Mutations in a minibinder against a cyclophilin-like protein

The target is a cyclophilin-like domain-containing protein from Bacillota.

Target sequence: MKYYINDTLVPVIWEDNASTRSLMEDVSEGDMVISMSRYGGNEQVGSLRKQYRSNDKQMTTHNGDIVLYNSNNLVVFYGSNSWAYTKLGKIDLPEQEVTDLLSNEDVIITIKK

Starting binder sequence: GPYDKLSKKDEKAVKRFIKKVENGEPLDFIDDGIAAYKLEELYKDDPEGVIKTIGIDTLIAAFSAFPRGPNSKKIVKELKKQ

All structures and changes in binding described here are computed predictions, unconfirmed by measurement.

The first step is D10Q, and this variant, set against the starting design, is predicted to be a much weaker binder. Asp10, in the binder's first helix, hydrogen-bonds to target Ser37. Gln10 keeps that bond and adds one to the backbone of target Arg38, but binder Lys38 loses its bond to target Ser37, and binder Asp45 its bond to target Tyr39. The longer, neutral side chain may unsettle the surrounding polar network. The starting design remains the incumbent.

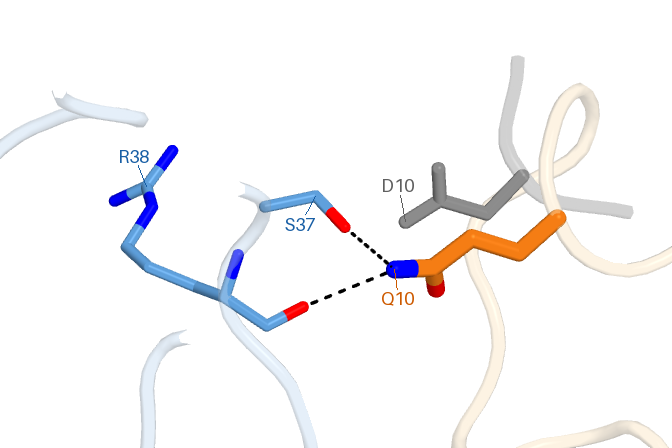
D10Q beside target Ser37 and Arg38, with the old side chain in gray, the new one in orange and target residues in blue. Throughout, dashed lines are the polar contacts of just the one model drawn; the text goes by what most predictions agree on, which may be fewer bonds.

The binder bearing K5A is expected to stick to the target less well than the incumbent. Lys5, in a loop near the binder's N-terminus, lies against target Tyr39, whereas alanine makes no lasting contact. Lysine's long carbon chain can cover part of an aromatic ring, and losing that cover probably explains the drop. Lys5 stays.

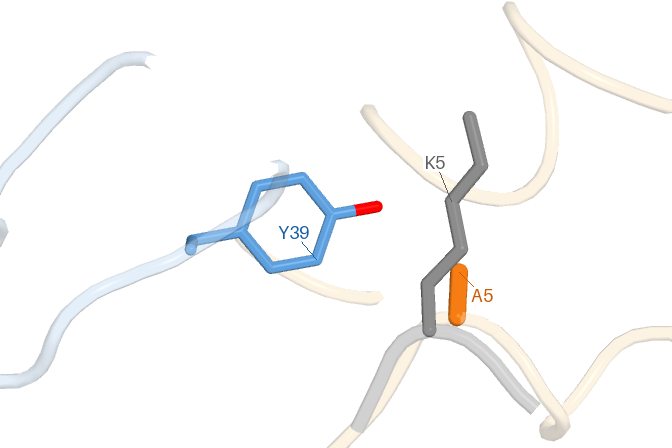
K5A with target Tyr39.

Versus the incumbent, the I30L/E40M variant is predicted to be by far the weaker binder. Both positions lie in the binder's second helix. Ile30 touches target Arg49 and bonds through its backbone to Ser47, while Glu40 rests against target Tyr69 and hydrogen-bonds to it. Methionine is a poor substitute for a carboxylate in such a bond, and leucine branches differently from isoleucine. The variant cannot be placed reliably on the target, so its contacts are unknown, and it is dropped.

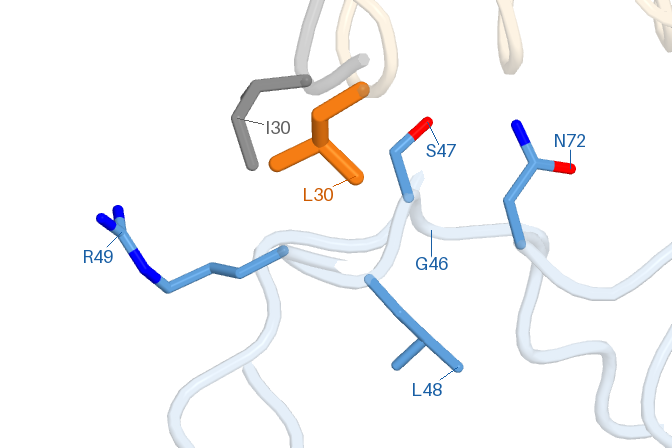
I30L overlaid on the earlier design's pose, with target Gly46, Ser47, Leu48, Arg49 and Asn72.

G33R/N71L is computed to be strongly unfavorable for binding. Gly33, in the second helix, makes a backbone hydrogen bond to target Asn73, an approach that may leave no room for arginine. Asn71, in the fifth helix, sits against target Tyr69, Trp83 and Ala84, bonding to Tyr69 and the Ala84 backbone. Leucine is similar in size but has no polar side-chain group. No dependable bound structure emerges, either mutation could be responsible, and neither is kept.

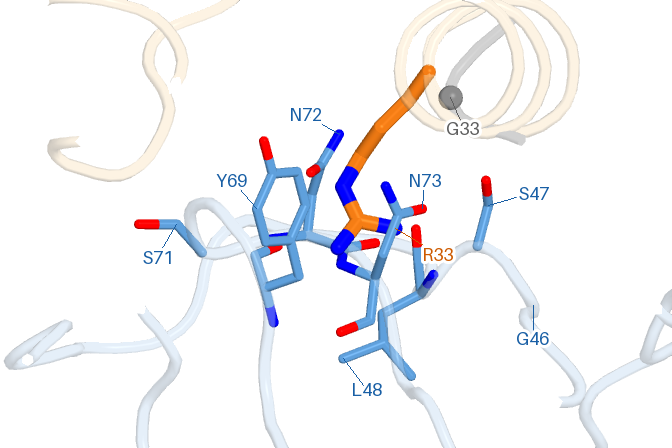
G33R overlaid on the earlier design's pose, with target residues including Ser47, Tyr69 and Asn73.

The K44L/P70F variant, set against the incumbent, is a much weaker binder in the prediction. Lys44, in the second helix, lies along target Trp83 and hydrogen-bonds to Asn81 and the backbone of Ser82, bonds that a leucine side chain cannot make. Pro70, in the fifth helix, touches target Asp56 and Ala84, where phenylalanine may be too bulky. The variant's position on the target is uncertain, and the incumbent stands.

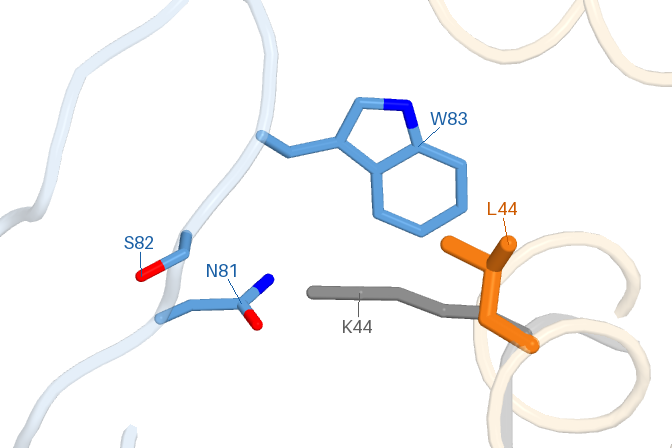
K44L overlaid on the earlier design's pose, with target Asn81, Ser82 and Trp83.

The binder bearing F29R/L42N is predicted to hold the target far less well than the incumbent. In the second helix, Phe29 leans on target Gln51 and bonds through its backbone to Ser47, while Leu42 contacts target Tyr39. Both mutations trade a hydrophobic side chain for a polar one, and arginine would bring positive charge near target Arg49 and Lys50. These are only possible causes, since the model finds no convincing way to seat the variant. Both are discarded.

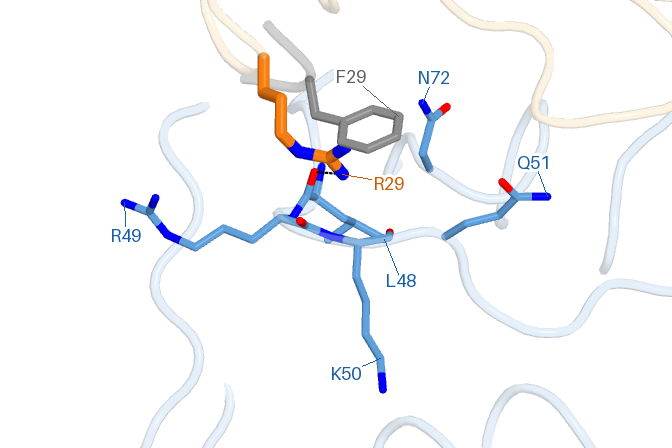
F29R with target Leu48, Arg49, Lys50, Gln51 and Asn72.

Versus the incumbent, D45L/G69L is expected to give much the weaker binder. Asp45, in the second helix, hydrogen-bonds to target Tyr39, which leucine's side chain cannot do. Binder Gly69, in the loop before the fifth helix, makes a backbone bond to target Asn70. Glycine permits tight turns and close approaches that leucine may obstruct. The complex is too uncertain to show which loss matters, and the pair is left behind.

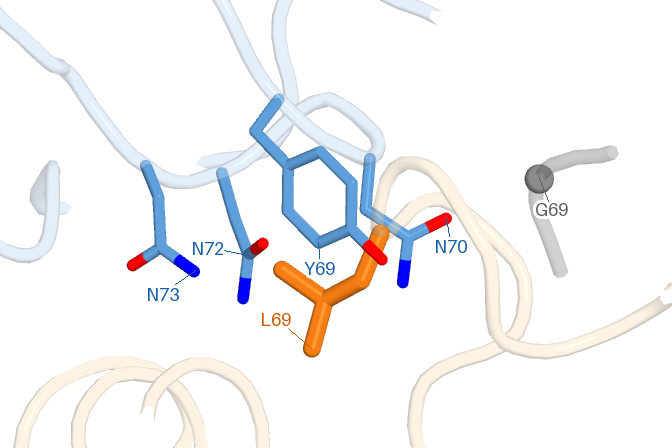
G69L overlaid on the earlier design's pose, with target Tyr69, Asn70, Asn72 and Asn73.

K44R/R68A is predicted to be unfavorable for binding. Arg44 preserves lysine's charge, its bond to target Asn81 and its contact with Trp83, but loses the bond to the target's Ser82 backbone. Binder loop position 68 only grazes target Asn70, whether arginine or alanine. The visible change is at position 44, though the two mutations cannot be separated here. The incumbent is unchanged.

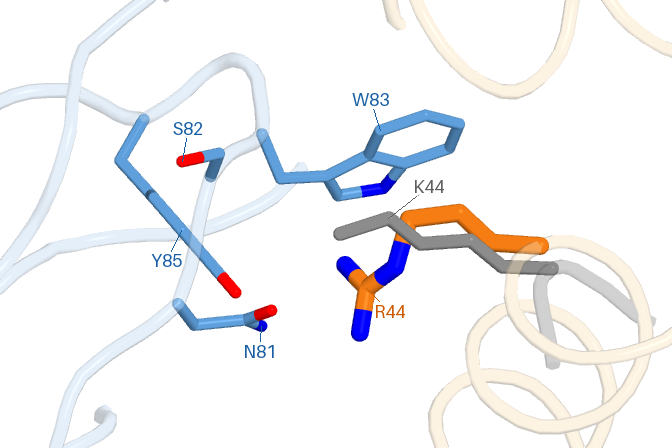
K44R with target Asn81, Ser82, Trp83 and Tyr85.

The K44F variant, set against the incumbent, is modelled as a far weaker binder. Phenylalanine still meets target Trp83 but gives up the hydrogen bonds to Asn81 and Ser82. This mutation comes alone, so it suggests that covering the tryptophan is not enough and that the site also needs lysine's charged, hydrogen-donating tip. Lys44 is retained.

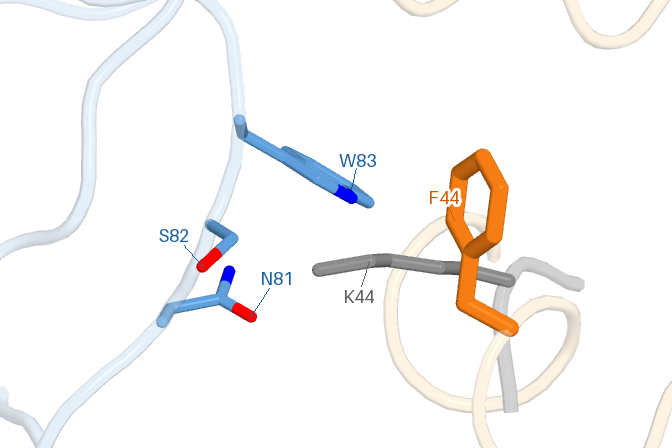
K44F with target Asn81, Ser82 and Trp83.

The binder bearing D10W/N71F is computed to stick much worse than the incumbent. Large rings replace two small polar side chains: Asp10, which bonds to target Ser37, and Asn71, which bonds to target Tyr69 and the Ala84 backbone. Crowding or lost hydrogen bonds could explain the result, but there is no trustworthy bound structure to check. Neither mutation goes forward.

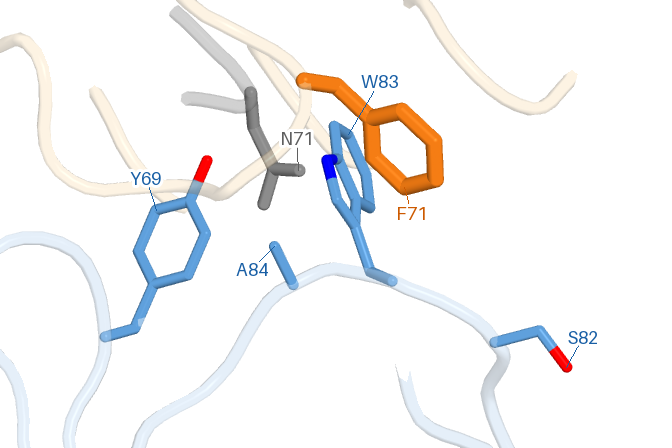
N71F overlaid on the earlier design's pose, with target Tyr69, Ser82, Trp83 and Ala84.

Versus the incumbent, the K44D variant is predicted to be the weaker binder by a wide margin. Its placement is unresolved, but the chemistry fits the earlier substitutions. Aspartate is short and negative, so it would cover little of target Trp83 and could not donate the bonds lysine makes to Asn81 and the Ser82 backbone. Lysine again stays.

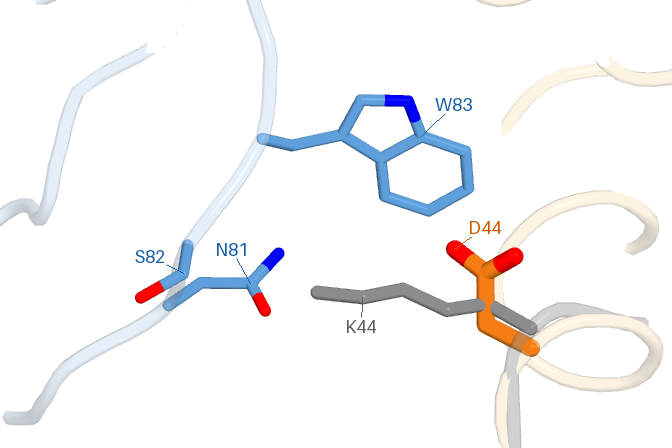
K44D with target Asn81, Ser82 and Trp83.

G69Y is expected to be highly unfavorable for binding. It puts a large ring where the binder's loop comes close enough to bond to target Asn70 through its backbone, and the variant has no well-defined position on the target. With no second mutation present, the loss belongs to this site, which probably needs glycine's small size or backbone freedom. Gly69 remains.

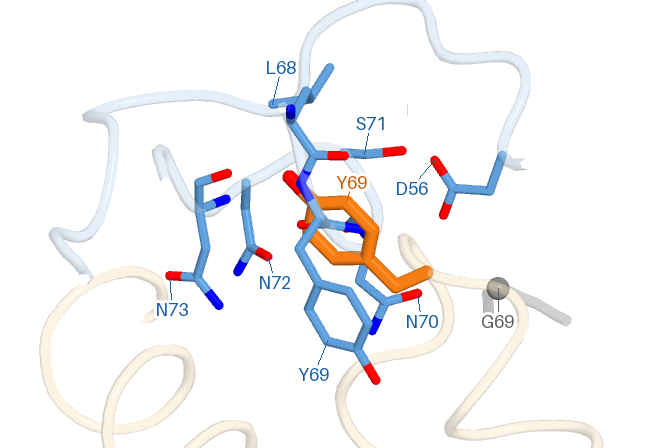
G69Y overlaid on the earlier design's pose, with target residues including Asp56, Tyr69 and Asn70.

The D10R/P67V variant, set against the incumbent, is predicted to be a much weaker binder. Arginine reverses the charge and adds length at the position that bonds to target Ser37. Valine removes the rigid ring of binder Pro67, a loop residue that touches target Gln51 and makes a backbone bond to Asn70. Either could disturb the fit, and no reliable complex is available to tell. Both are set aside.

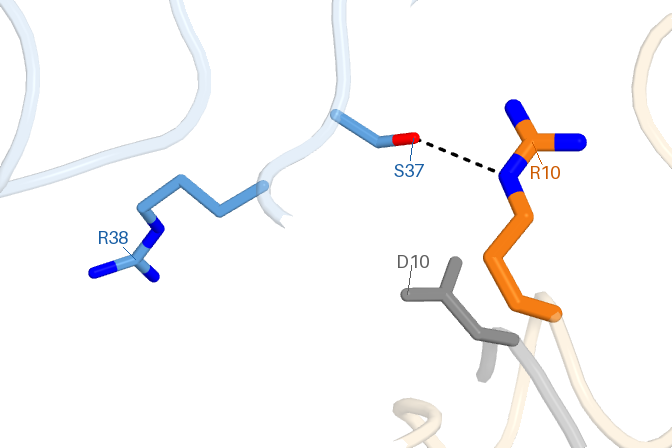
D10R with target Ser37 and Arg38.

The binder bearing S72Q is predicted to stick to the target better than the incumbent. Ser72, in the fifth helix, only brushes target Tyr69 and Asn70. The longer glutamine reaches Tyr69 and hydrogen-bonds to it, while binder Asn71 gives up its own bond to that residue. Glutamine may be the better-placed partner, although an exchange of bonds does not fully explain the gain. This variant becomes the incumbent.

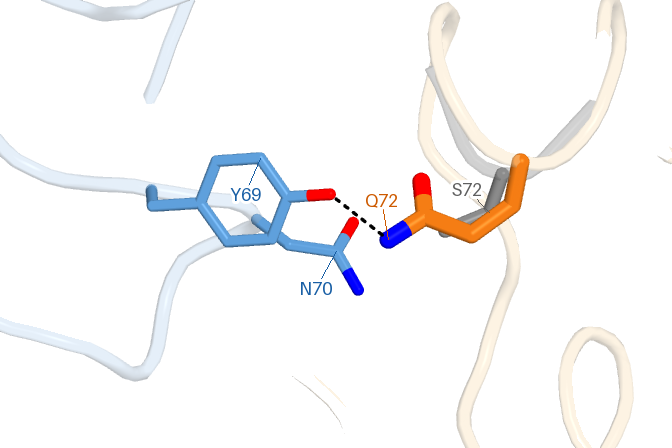
S72Q with target Tyr69 and Asn70.

Versus this new incumbent, the E41R/K52E variant is expected to be the stronger binder. Glu41, in the second helix, touches target Tyr39 and bonds to Asn81, but sits close to the like charge of target Glu43. Arg41 forms a salt bridge with Glu43, lies against Tyr39, Asn81 and Trp83, and makes a backbone bond to Tyr39. Binder Lys5 gains contact and a backbone bond with target Gly40, binder Glu40 shifts its packing from target Tyr69 to Trp83, and binder Ile75 leaves Trp83. Position 52, in the third helix, has no persistent target contact either way. Turning repulsion into attraction is a plausible explanation, but a contribution from K52E cannot be excluded. Both mutations are carried forward.

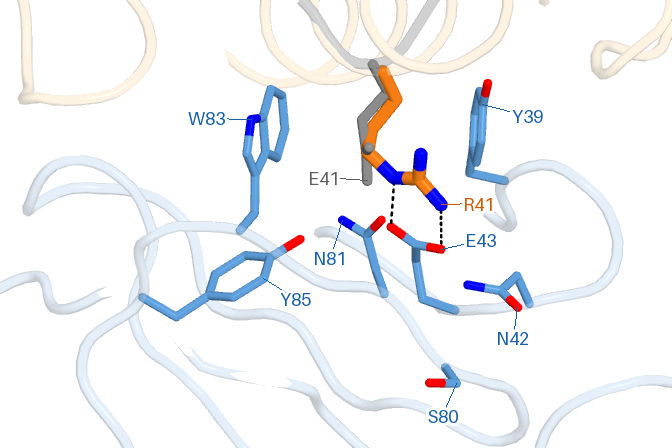
E41R with target residues including Tyr39, Glu43, Asn81 and Trp83.

I34T/Q72S is computed to be favorable for binding. Ile34, in the second helix, rests on target Gly46 and bonds through its backbone to Ser47. Threonine loses the Gly46 contact but keeps the backbone bond and adds a side-chain bond to Ser47, suggesting that a small hydroxyl suits this polar spot. The restored Ser72 bonds to target Asn70 in place of glutamine's bond to Tyr69. Nearby, binder Phe29 gains a backbone bond to target Ser47 as Ile30 loses one, Ile30 meets target Arg49, and binder Asn71 settles against target Tyr69, while binder Pro67 loses its bond to Asn70. The gain cannot be assigned to either mutation alone. The pair enters the incumbent, undoing S72Q.

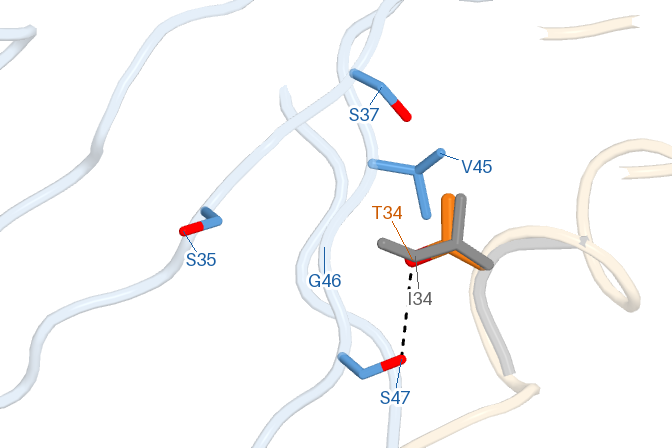
I34T with target Ser35, Ser37, Val45, Gly46 and Ser47.

The I30V/R41E variant, set against the incumbent, is predicted to be a far weaker binder. Val30 touches target Arg49 just as isoleucine does. Glu41 regains its bond to target Asn81 but loses the salt bridge and the Trp83 contact, and again faces the negative charge of target Glu43. Binder Lys5 lets go of target Gly40, and binder Gly33 of target Asn73. Renewed contacts from binder Glu40 and Asn71 to target Tyr69, and a new one from Thr34 to target Val45, evidently do not compensate. The result supports a role for Arg41, though I30V may share in the loss. The incumbent is kept.

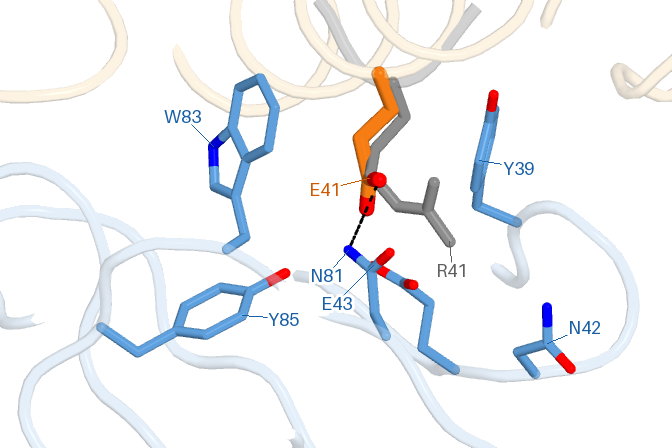
R41E with target residues including Tyr39, Glu43, Asn81 and Trp83.

The best design overall carries I34T/E41R/K52E. It is predicted to bind much more strongly than the starting design, with a confidently modelled interface.

Final binder sequence: GPYDKLSKKDEKAVKRFIKKVENGEPLDFIDDGTAAYKLERLYKDDPEGVIETIGIDTLIAAFSAFPRGPNSKKIVKELKKQ

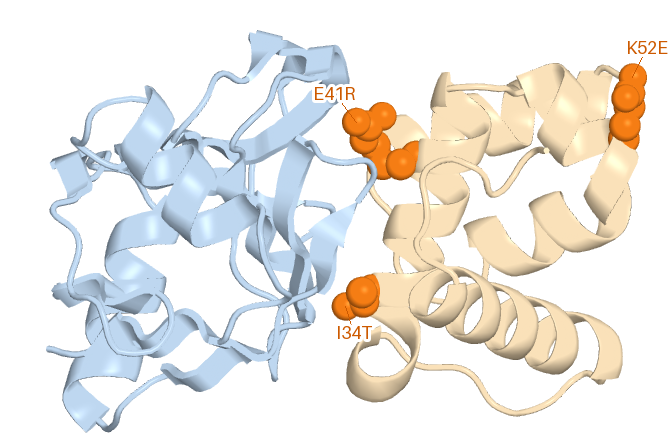
The whole final complex, with the target in pale blue, the binder in pale orange and side chains that differ from the start as orange spheres.

The predictions favor a binder whose second helix carries most of the interface. At its center, binder Tyr37, which is never varied, bonds to target Glu43 and Tyr85 and lies against Val45, Tyr69 and Val75. Binder position 41 appears to want a long, positive side chain that pairs with target Glu43 and reaches Trp83. Position 44 does best with lysine, which combines contact with target Trp83 and bonds to Asn81 and Ser82. A small hydroxyl at binder position 34 suits target Ser47, although, like Arg41, it is tested only alongside another mutation. Target Tyr39 is best left surrounded by binder Lys5, Leu6, Lys38, Arg41, Leu42 and Asp45.

Elsewhere on the binder, the predictions favor keeping Gly69 against target Asn70 and, on evidence from paired mutations only, Gly33 and Asn71. Position 72 accommodates serine or glutamine, depending on context. Asp10 outperforms every replacement tried, yet in the final model it lacks its bond to target Ser37 and sits near target Asp106, so its role is unclear. The changes to avoid are a negative charge facing target Glu43, bulk at the close-fitting glycines, shortening binder Lys5, and hydrophobic replacements for side chains that hydrogen-bond to the target.